Researcher: What surface does this 64-residue minibinder cover on its target, a Bet v I/Major latex protein domain-containing protein from Pentapetalae?

The target sequence is: MGVFTYTDESTSVIPPPRLFKALVLEADTLIPKIAPQSVKSAEIVEGDGGVGTIKKISFGEGSHYSYVKHRIDGLDKDNFVYSYSLVEGDALSDKVEKISYEIKLVASADGGSIIKSSSNYHTTGDVEIKEEDVKAGKEKATDLFKLIENYLVANPDAYN

The starting binder is: GKQEIIKRGANLARDALRAGMSRIEIMFFMELFVLDHPELDDDELLELFKRVVHIMQYGEDPNQ

This is the structural model for those sequences.
């Protein structure tokens, strides 16, 4: 049983309070009303909705994964820290029993954010996680973050 | 085909959003999805990510 940790640091022109609101806090302002049948796909299995809460989320047919259980590990709105774990589900292979994530935003001198992130893969048995694979996946996913950032730049009133 | 894979990724993001997951949580799901699908090239991933951002903004996939 081992832990593989990947840490990364990147930057954004969006200041930390606004970026944290958009990425972490404003799930409920994503906006057009969600269809009623989709709401029944999430349930709290432990906790009260705050830190320590475990939610089971079931995805519909045609989705790549079937379900996930995730736990909120920490939320610090004043220091822009958010952490959570995938603790069960078919996004975890038979070789990974849990993945923990943490993000911290720090104000940069230019008025934007320094984004510090870590991913911790908790493996079973003698499995090895290759850093090159995790890095490649994160590098490809940077395009998604850039599109979100572009939206925030183009829409200065959003998430203020 | 690859279009079905992209659709499955977009559906994942839509269902995650509707279940109340944050954008950062959906982004981490997309990282895992990318690792699961090394056969997708950069243009195909960009197509997926544009659909995901549209879902994040409007609650629906532009491609149904």
């Amino acid at each position: 049983m081992g832990v593989f940790t990947y840490t990364d640091e990147s930057t954004s022109v969006i200041p930390p309070p606004r970026l944290f609101k958009a990425l972490v806090l404003e799930a409920d302002t994503l906006i057009p009303k969600i269809a009623p049948q989709s709401v029944k796909s999430a349930e709290i299995v432990e906790g009260d909705g705050g830190v320590g809460t475990i939610k089971k989320i079931s995805f519909g047919e045609g989705s790549h994964y079937s379900y996930v259980k995730h736990r909120i590990d920490g939320l610090d709105k004043d220091n822009f820290v958010y952490s959570y774990s995938l603790v069960e589900g078919d996004a975890l292979s038979d070789k990974v029993e849990k993945i923990s994530y943490e993000i911290k935003l720090v104000a940069s001198a230019d008025g934007g954010s320094i984004i510090k992130s870590s991913s911790n893969y908790h493996t079973t048995g003698d499995v090895e996680i290759k850093e090159e694979d995790v890095k490649a996946g994160k590098e490809k996913a940077t395009d998604l973050f850039k599109l979100i950032e572009n939206y925030l730049v183009a829409n200065p009133d959003a998430y203020n | 085909g690859k279009q079905e894979i992209i659709k499955r990724g977009a559906n994942l993001a839509r269902d995650a959003l509707r279940a109340g997951m944050s954008r950062i949580e959906i982004m981490f799901f997309m990282e895992l999805f990318v690792l699961d699908h090394p056969e997708l090239d950069d243009d195909e991933l960009l197509e997926l990510f544009k659909r995901v951002v549209h879902i994040m903004q409007y609650g629906e996939d532009p491609n149904q």

Modeller: It covers a surface formed by strands rich in tyrosines, the neighbouring loops, and helices that offer hydrophobic side chains and lysines. The binder has three helices, and the second reaches the target's strands. Every structure and outcome here is a computed prediction, with nothing measured in a lab.

Researcher: What happens with Asn11Ser and Val34Tyr in the binder?

Modeller: The modelled interface deteriorates sharply, so the starting design stays. Binder Asn11 hydrogen-bonds to the backbone of target Gly62, and binder Val34 rests against target Lys140. The variant has no reliable placement on the target. Serine may be too short or tyrosine too bulky, but their effects cannot be separated.

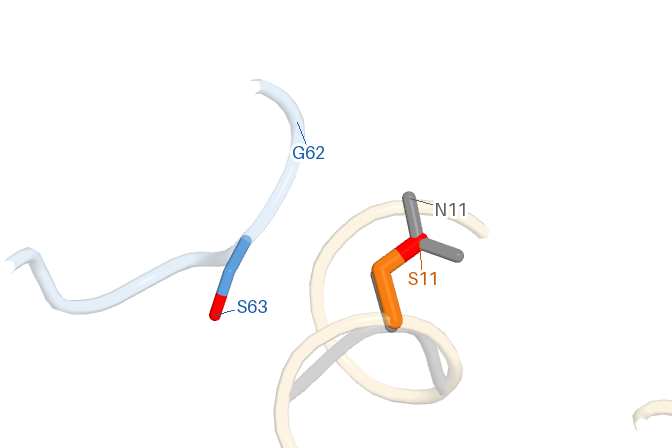
Asn11Ser near target Gly62 and Ser63, overlaid on the earlier pose, with the old side chain gray, the new one orange and target residues blue. These views use one predicted model apiece and draw its polar contacts as dashes; the discussion ignores those that don't recur across predictions.

Researcher: And Phe28His with Gln57Asn?

Modeller: Predicted affinity increases, making this the best design so far. In binder helix 2, His28 keeps the phenylalanine's contacts with target Tyr84 and Tyr101 and adds a hydrogen bond to Tyr84. In helix 3, Asn57 touches target Tyr151 as glutamine does. A polar ring plausibly suits the tyrosine hydroxyls, though either mutation could be responsible.

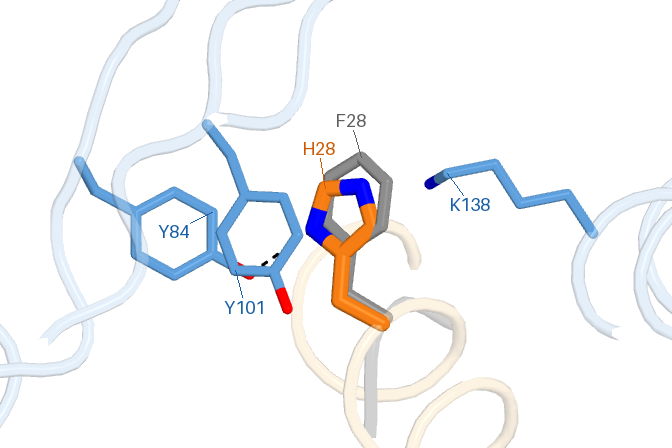
Phe28His beside target Tyr84, Tyr101 and Lys138.

Researcher: Building on that, how do Ser22Met and Asp42Ala fare?

Modeller: The variant scores far below the best design so far and is dropped. Ser22, in a binder loop, lies against target Val24, while binder Asp42 forms a salt bridge with target Lys140. Alanine cannot pair charges, and methionine might crowd the loop, but no trustworthy complex emerges to show which matters.

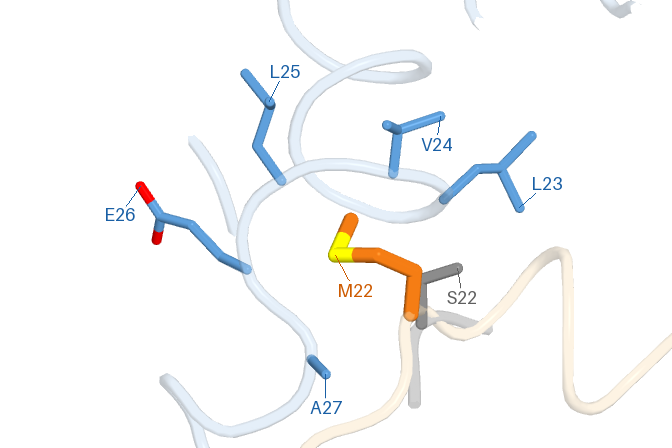
Ser22Met overlaid on the earlier pose, beside target residues Leu23 through Ala27.

Researcher: What about Arg23Leu alone?

Modeller: Predicted binding is essentially unchanged, and arginine stays. At the start of binder helix 2, Arg23 touches and hydrogen-bonds to target Tyr159. Leucine loses both interactions but preserves the packing and backbone-to-backbone hydrogen bond with target Leu23. That suggests the arginine's reach to Tyr159 is dispensable.

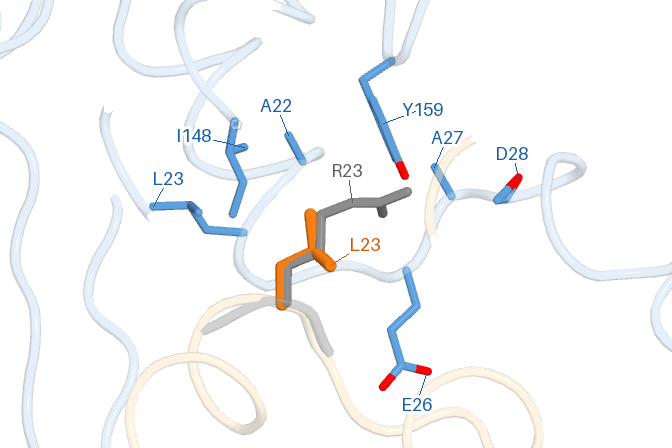
Arg23Leu with target residues including Ala22, Leu23 and Tyr159.

Researcher: And its neighbour, Ile24Ala?

Modeller: That is predicted to bind much worse, so isoleucine is retained. Binder Ile24 nestles against target Leu23, Tyr82 and Ile103, and shares a backbone hydrogen bond with that leucine. With alanine, the binder's position becomes uncertain. This single mutation points to the branched side chain as a hydrophobic anchor, filling space that a methyl group cannot.

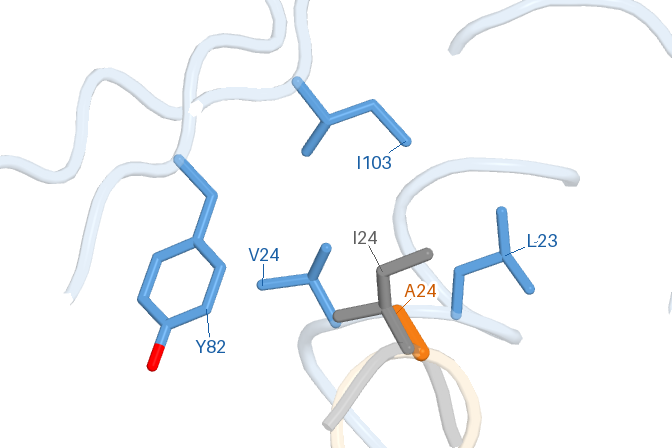
Ile24Ala overlaid on the earlier pose, among target Leu23, Val24, Tyr82 and Ile103.

Researcher: What do Asp15Thr and Tyr58Val do?

Modeller: Predicted affinity decreases steeply, and neither is kept. Asp15, in binder helix 1, contacts target Phe59 and hydrogen-bonds to target Ser63 and the Gly60 backbone. Binder Tyr58 only grazes target Tyr151. The variant gives no dependable pose, so it is only an inference that losing the carboxylate against that loop is the costlier change.

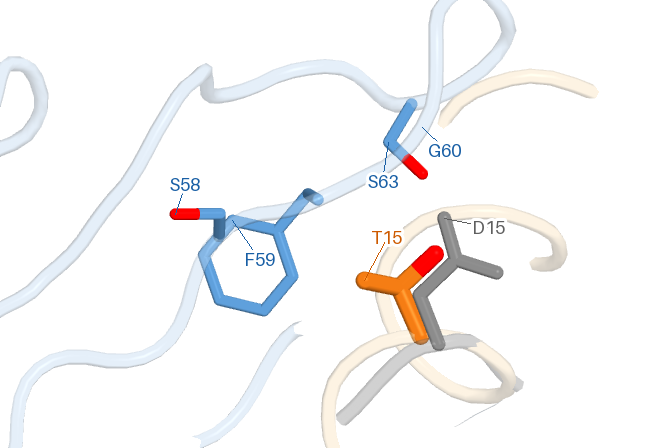
Asp15Thr overlaid on the earlier pose, near target Phe59, Gly60 and Ser63.

Researcher: How about Leu12Pro with Glu25Gln?

Modeller: Predicted binding is far weaker, and the pair is discarded. Binder Leu12 lies against target Phe59 and Tyr65. Binder Glu25 meets target His70, Tyr82 and Tyr84, hydrogen-bonding to Tyr82. Proline could distort helix 1, while glutamine removes a charge among polar rings. Without a credible pose for the variant, both explanations remain open.

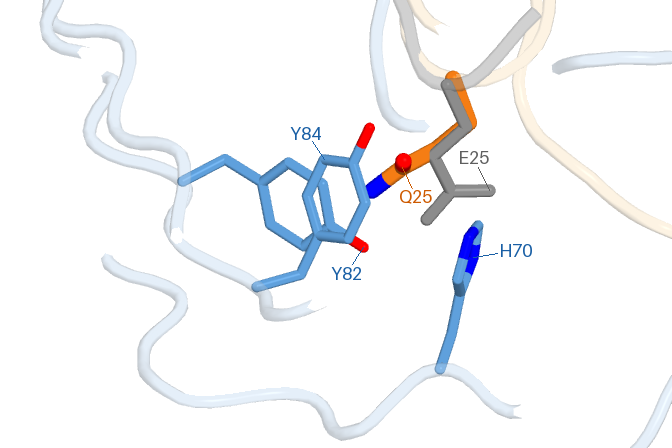
Glu25Gln overlaid on the earlier pose, facing target His70, Tyr82 and Tyr84.

Researcher: And Phe29Leu with Lys50Tyr?

Modeller: The modelled interface improves, and both join the best design so far. Binder Phe29 contacts target Phe59 and Val68, whereas leucine contacts Phe59 and Tyr65. Binder Lys50 hardly reaches target Leu147, but tyrosine settles against it. The backbones of binder Leu32 and Phe33 gain hydrogen bonds to target Tyr65, and binder Leu12 picks up target Ser63, although binder Ala19 loses target Ile57. The smaller leucine may let helix 2 sit closer to the loop, and the new ring may cover hydrophobic surface, but neither effect is isolated.

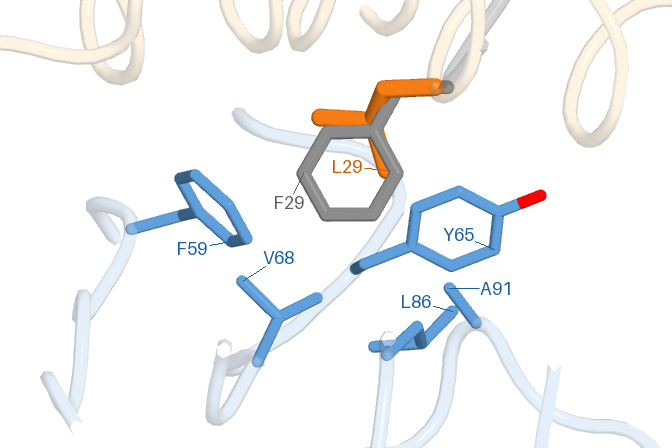
Phe29Leu among target Phe59, Tyr65, Val68, Leu86 and Ala91.

Researcher: What comes of Arg8Leu and Val52Tyr?

Modeller: This variant is predicted to bind far worse and is set aside. Binder position 8 keeps its packing and backbone hydrogen bond with target His64, position 52 still touches target Leu144, and binder Arg18 gains target Ile34. These contacts do not explain the drop.

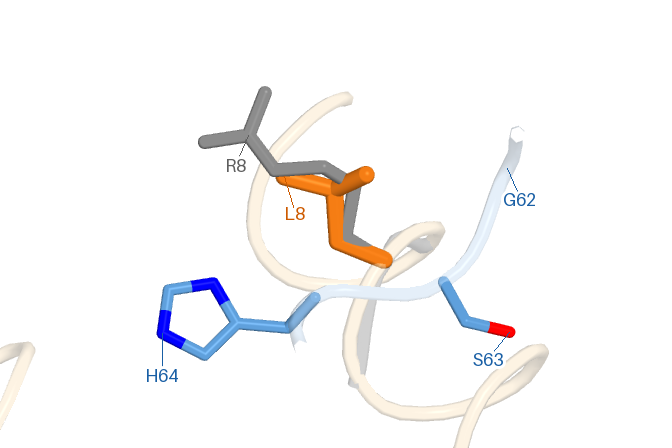
Arg8Leu beside target Gly62, Ser63 and His64.

Researcher: What does Glu25Asp do by itself?

Modeller: It scores about level with the best design so far, which keeps glutamate. The shorter acid still touches target Tyr82 and Tyr84 and hydrogen-bonds to Tyr82, while packing against target His70 gives way to a hydrogen bond. Binder Ser22 gains a bond to the target Leu23 backbone, and helix 1 loses contacts with target Ser63. Either acid seems to suit these polar rings.

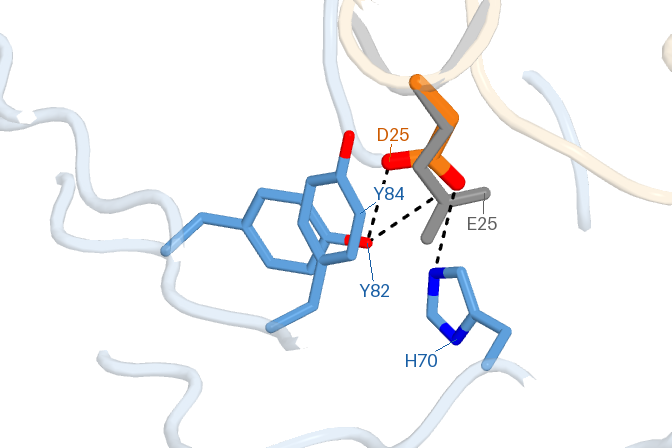
Glu25Asp facing target His70, Tyr82 and Tyr84.

Researcher: And Leu12Gln together with Gly20Trp?

Modeller: The modelled interface deteriorates greatly, so neither carries forward. Binder Gln12 keeps target Ser63 and Tyr65 but loses the leucine's contact with Phe59. Binder Gly20 has no consistent partner, whereas tryptophan reaches target Asp143, Leu144 and Leu147. The binder shifts, its Arg8 and His37 lose hydrogen bonds to target His64, and its Glu31 leaves target Ala141. The new packing may come at the expense of the original fit.

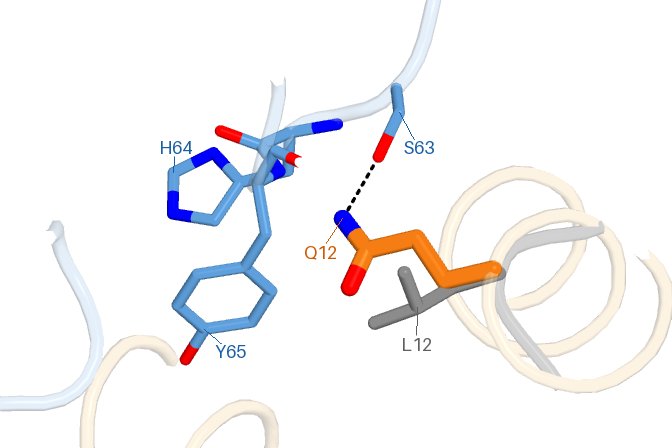
Leu12Gln near target Ser63, His64 and Tyr65, with the old binder overlaid on the new pose.

Researcher: How do Arg8Lys and Leu45Ile compare?

Modeller: Predicted affinity holds about steady, and neither is adopted. Binder Lys8 still touches target His64, though without the backbone hydrogen bond, and binder Ile45 meets target Lys140 as leucine does. Binder Glu31 trades target Ala141 for Gly137. Both mutations conserve side-chain character, which may be why they are tolerated.

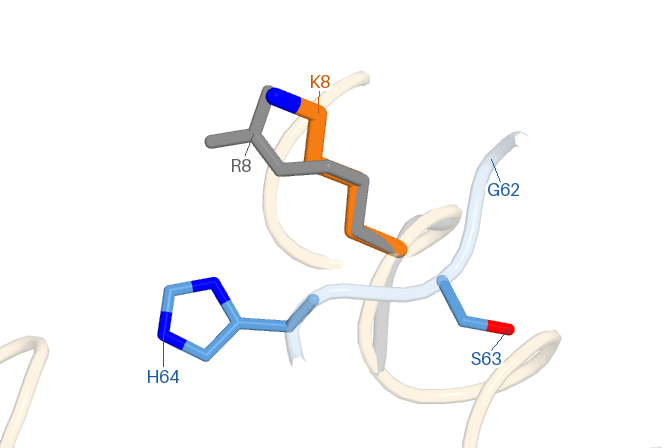
Arg8Lys beside target Gly62, Ser63 and His64.

Researcher: What about Leu32Met?

Modeller: It is predicted to bind about as well, and leucine remains. This helix 2 side chain moves from target Ile99 to Leu86 and Ala91, while its backbone still bonds to target Tyr65. One hydrophobic contact apparently substitutes for another.

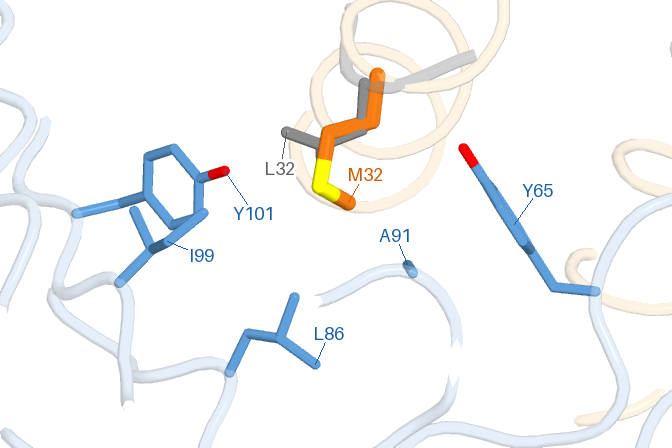
Leu32Met among target residues including Tyr65, Leu86, Ala91 and Ile99.

Researcher: And Asn57Phe?

Modeller: Predicted binding is stronger, and this becomes the best design so far. Binder Asn57 touches only target Tyr151, whereas phenylalanine also reaches target Ile148 and Tyr159. Binder Tyr58 now rests on target Tyr151, and binder Arg18 on target Ile34. Here the gain belongs to one mutation, probably because a broad nonpolar ring covers this hydrophobic, aromatic patch more fully than a small amide.

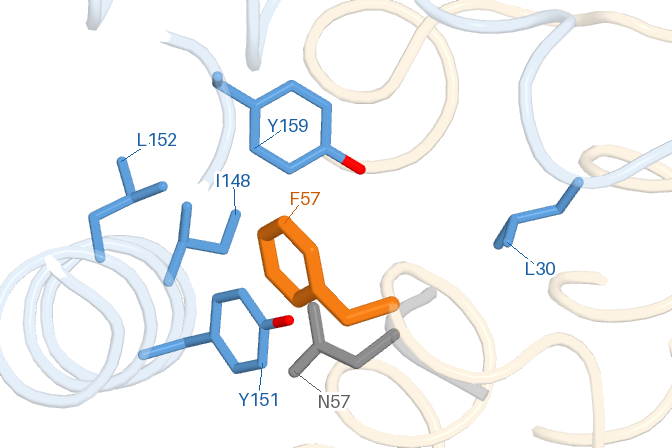
Asn57Phe with target residues including Ile148, Tyr151 and Tyr159.

Researcher: What happens with His28Asn and Phe49Tyr?

Modeller: Predicted affinity is much the same, so the pair is not kept. Binder Asn28 retains the hydrogen bond to target Tyr84 and contact with Tyr101, but loses the ring's packing against Tyr84. Binder Tyr49 keeps target Asp143 and Leu144, and also touches target Lys140 and bonds to its backbone. Binder Phe33 gains packing against target Tyr65. The changes may each be neutral, or may cancel.

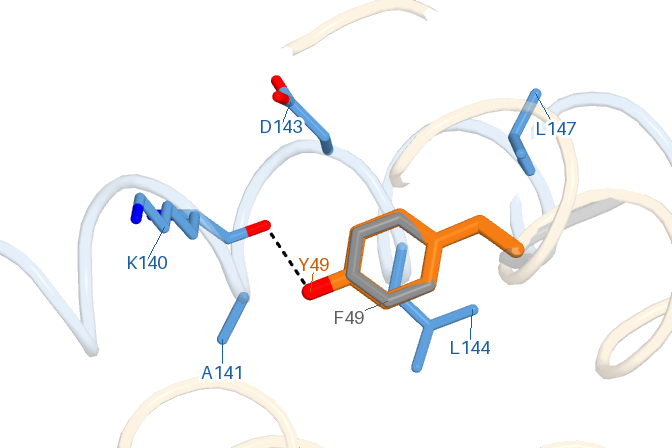
Phe49Tyr near target residues including Lys140, Asp143 and Leu144.

Researcher: And Leu32Ile with Phe33Met?

Modeller: The variant scores roughly the same, leaving the best design so far in place. Binder Ile32 keeps target Ile99 and adds Ala91, but loses its backbone bond to target Tyr65. Binder Met33 keeps the phenylalanine's contacts with target His64 and Tyr65 and adds packing against the latter. Among other rearrangements, binder Arg8 gains a hydrogen bond to target His64, while binder Leu29 loses target Phe59 and Tyr65. Gains and losses seem to balance.

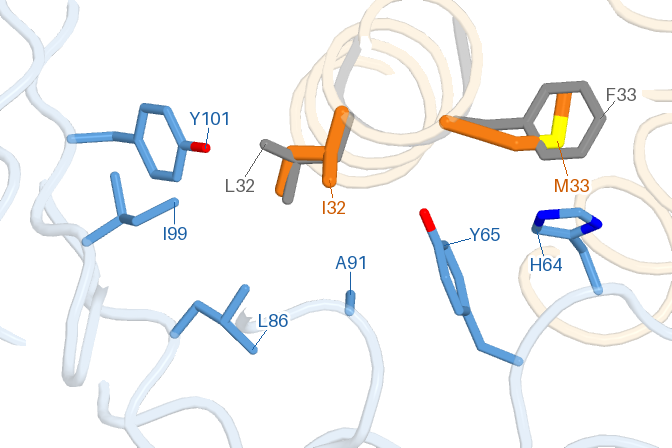
Leu32Ile and Phe33Met near target residues including His64, Tyr65, Ala91 and Ile99.

Researcher: How do Leu45Trp and Tyr58Gly fare?

Modeller: Predicted binding hardly changes, and neither is retained. Binder Trp45 touches target Lys140 as leucine does, while Gly58 gives up the tyrosine's contact with target Tyr151. Helix 2 gains contacts, including a hydrogen bond from binder Glu31 to target Tyr121, while binder Arg18 and Phe49 lose target Ile34 and Asp143 respectively. The ring at 58 seems dispensable here, which casts more suspicion on Asp15Thr in the earlier pair.

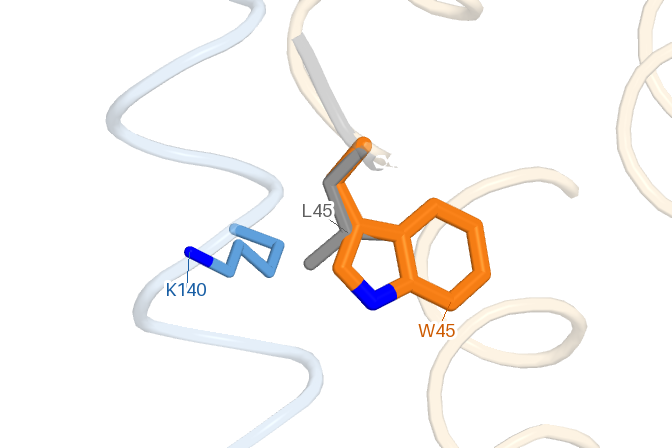
Leu45Trp beside target Lys140.

Researcher: What about Val34Ala and Asp36Gln?

Modeller: The modelled interface is about as good, and the design stays as it is. Binder Ala34 still touches target Lys140. Binder Gln36 keeps the aspartate's hydrogen bond to target Tyr65, lies against that ring, and bonds to the target Ala91 backbone. Binder Leu32 loses its bond to Tyr65, and binder Arg18 loses target Ile34, possibly offsetting the additions.

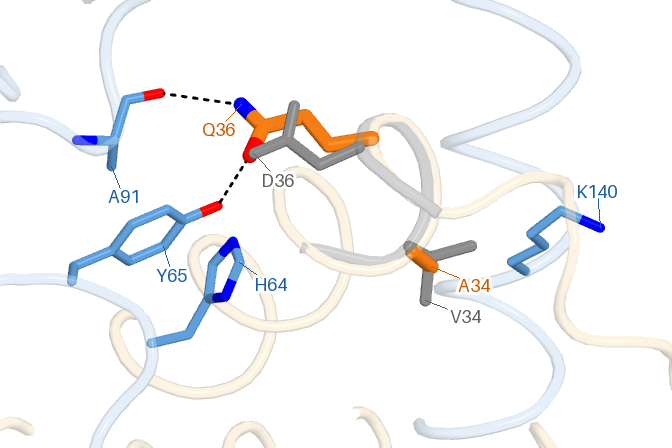
Asp36Gln and Val34Ala with target His64, Tyr65, Ala91 and Lys140.

Researcher: Which design is best overall?

Modeller: The one carrying Phe28His, Phe29Leu, Lys50Tyr and Gln57Phe, the last by way of asparagine. It scores far above the start, and its interface is predicted with confidence.

Its sequence is: GKQEIIKRGANLARDALRAGMSRIEIMHLMELFVLDHPELDDDELLELFYRVVHIMFYGEDPNQ

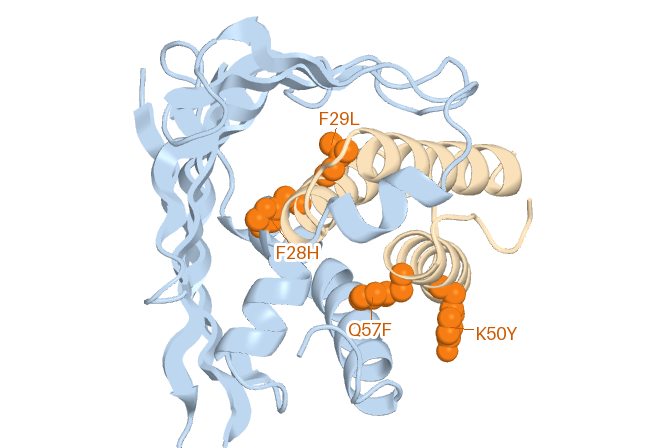
The final complex, with the target pale blue, the binder pale orange and side chains that differ from the start as orange spheres.

Researcher: So what does this target want from a binder?

Modeller: The clearest evidence, from single mutations, is that the predictions favor a substantial hydrophobic side chain at binder position 24, against target Leu23, Tyr82 and Ile103, and an aromatic ring at 57, against target Ile148, Tyr151 and Tyr159. Either acid serves at binder position 25.

Paired mutations suggest, less firmly, a hydrogen-bonding side chain at binder position 28 facing target Tyr84, leucine at 29, and tyrosine at 50 over target Leu147. They also favor keeping binder Leu12 and Asp15 against the target loop from Phe59 to Tyr65. Binder positions 23, 32, 33, 36, 45 and 49 tolerate the alternatives tried.

The predictions argue against trimming binder Ile24 to alanine. With blame shared between paired mutations, they also caution against proline or glutamine at 12 and bulky rings at 20, 34 or 52. Extra contacts alone do not ensure stronger predicted binding.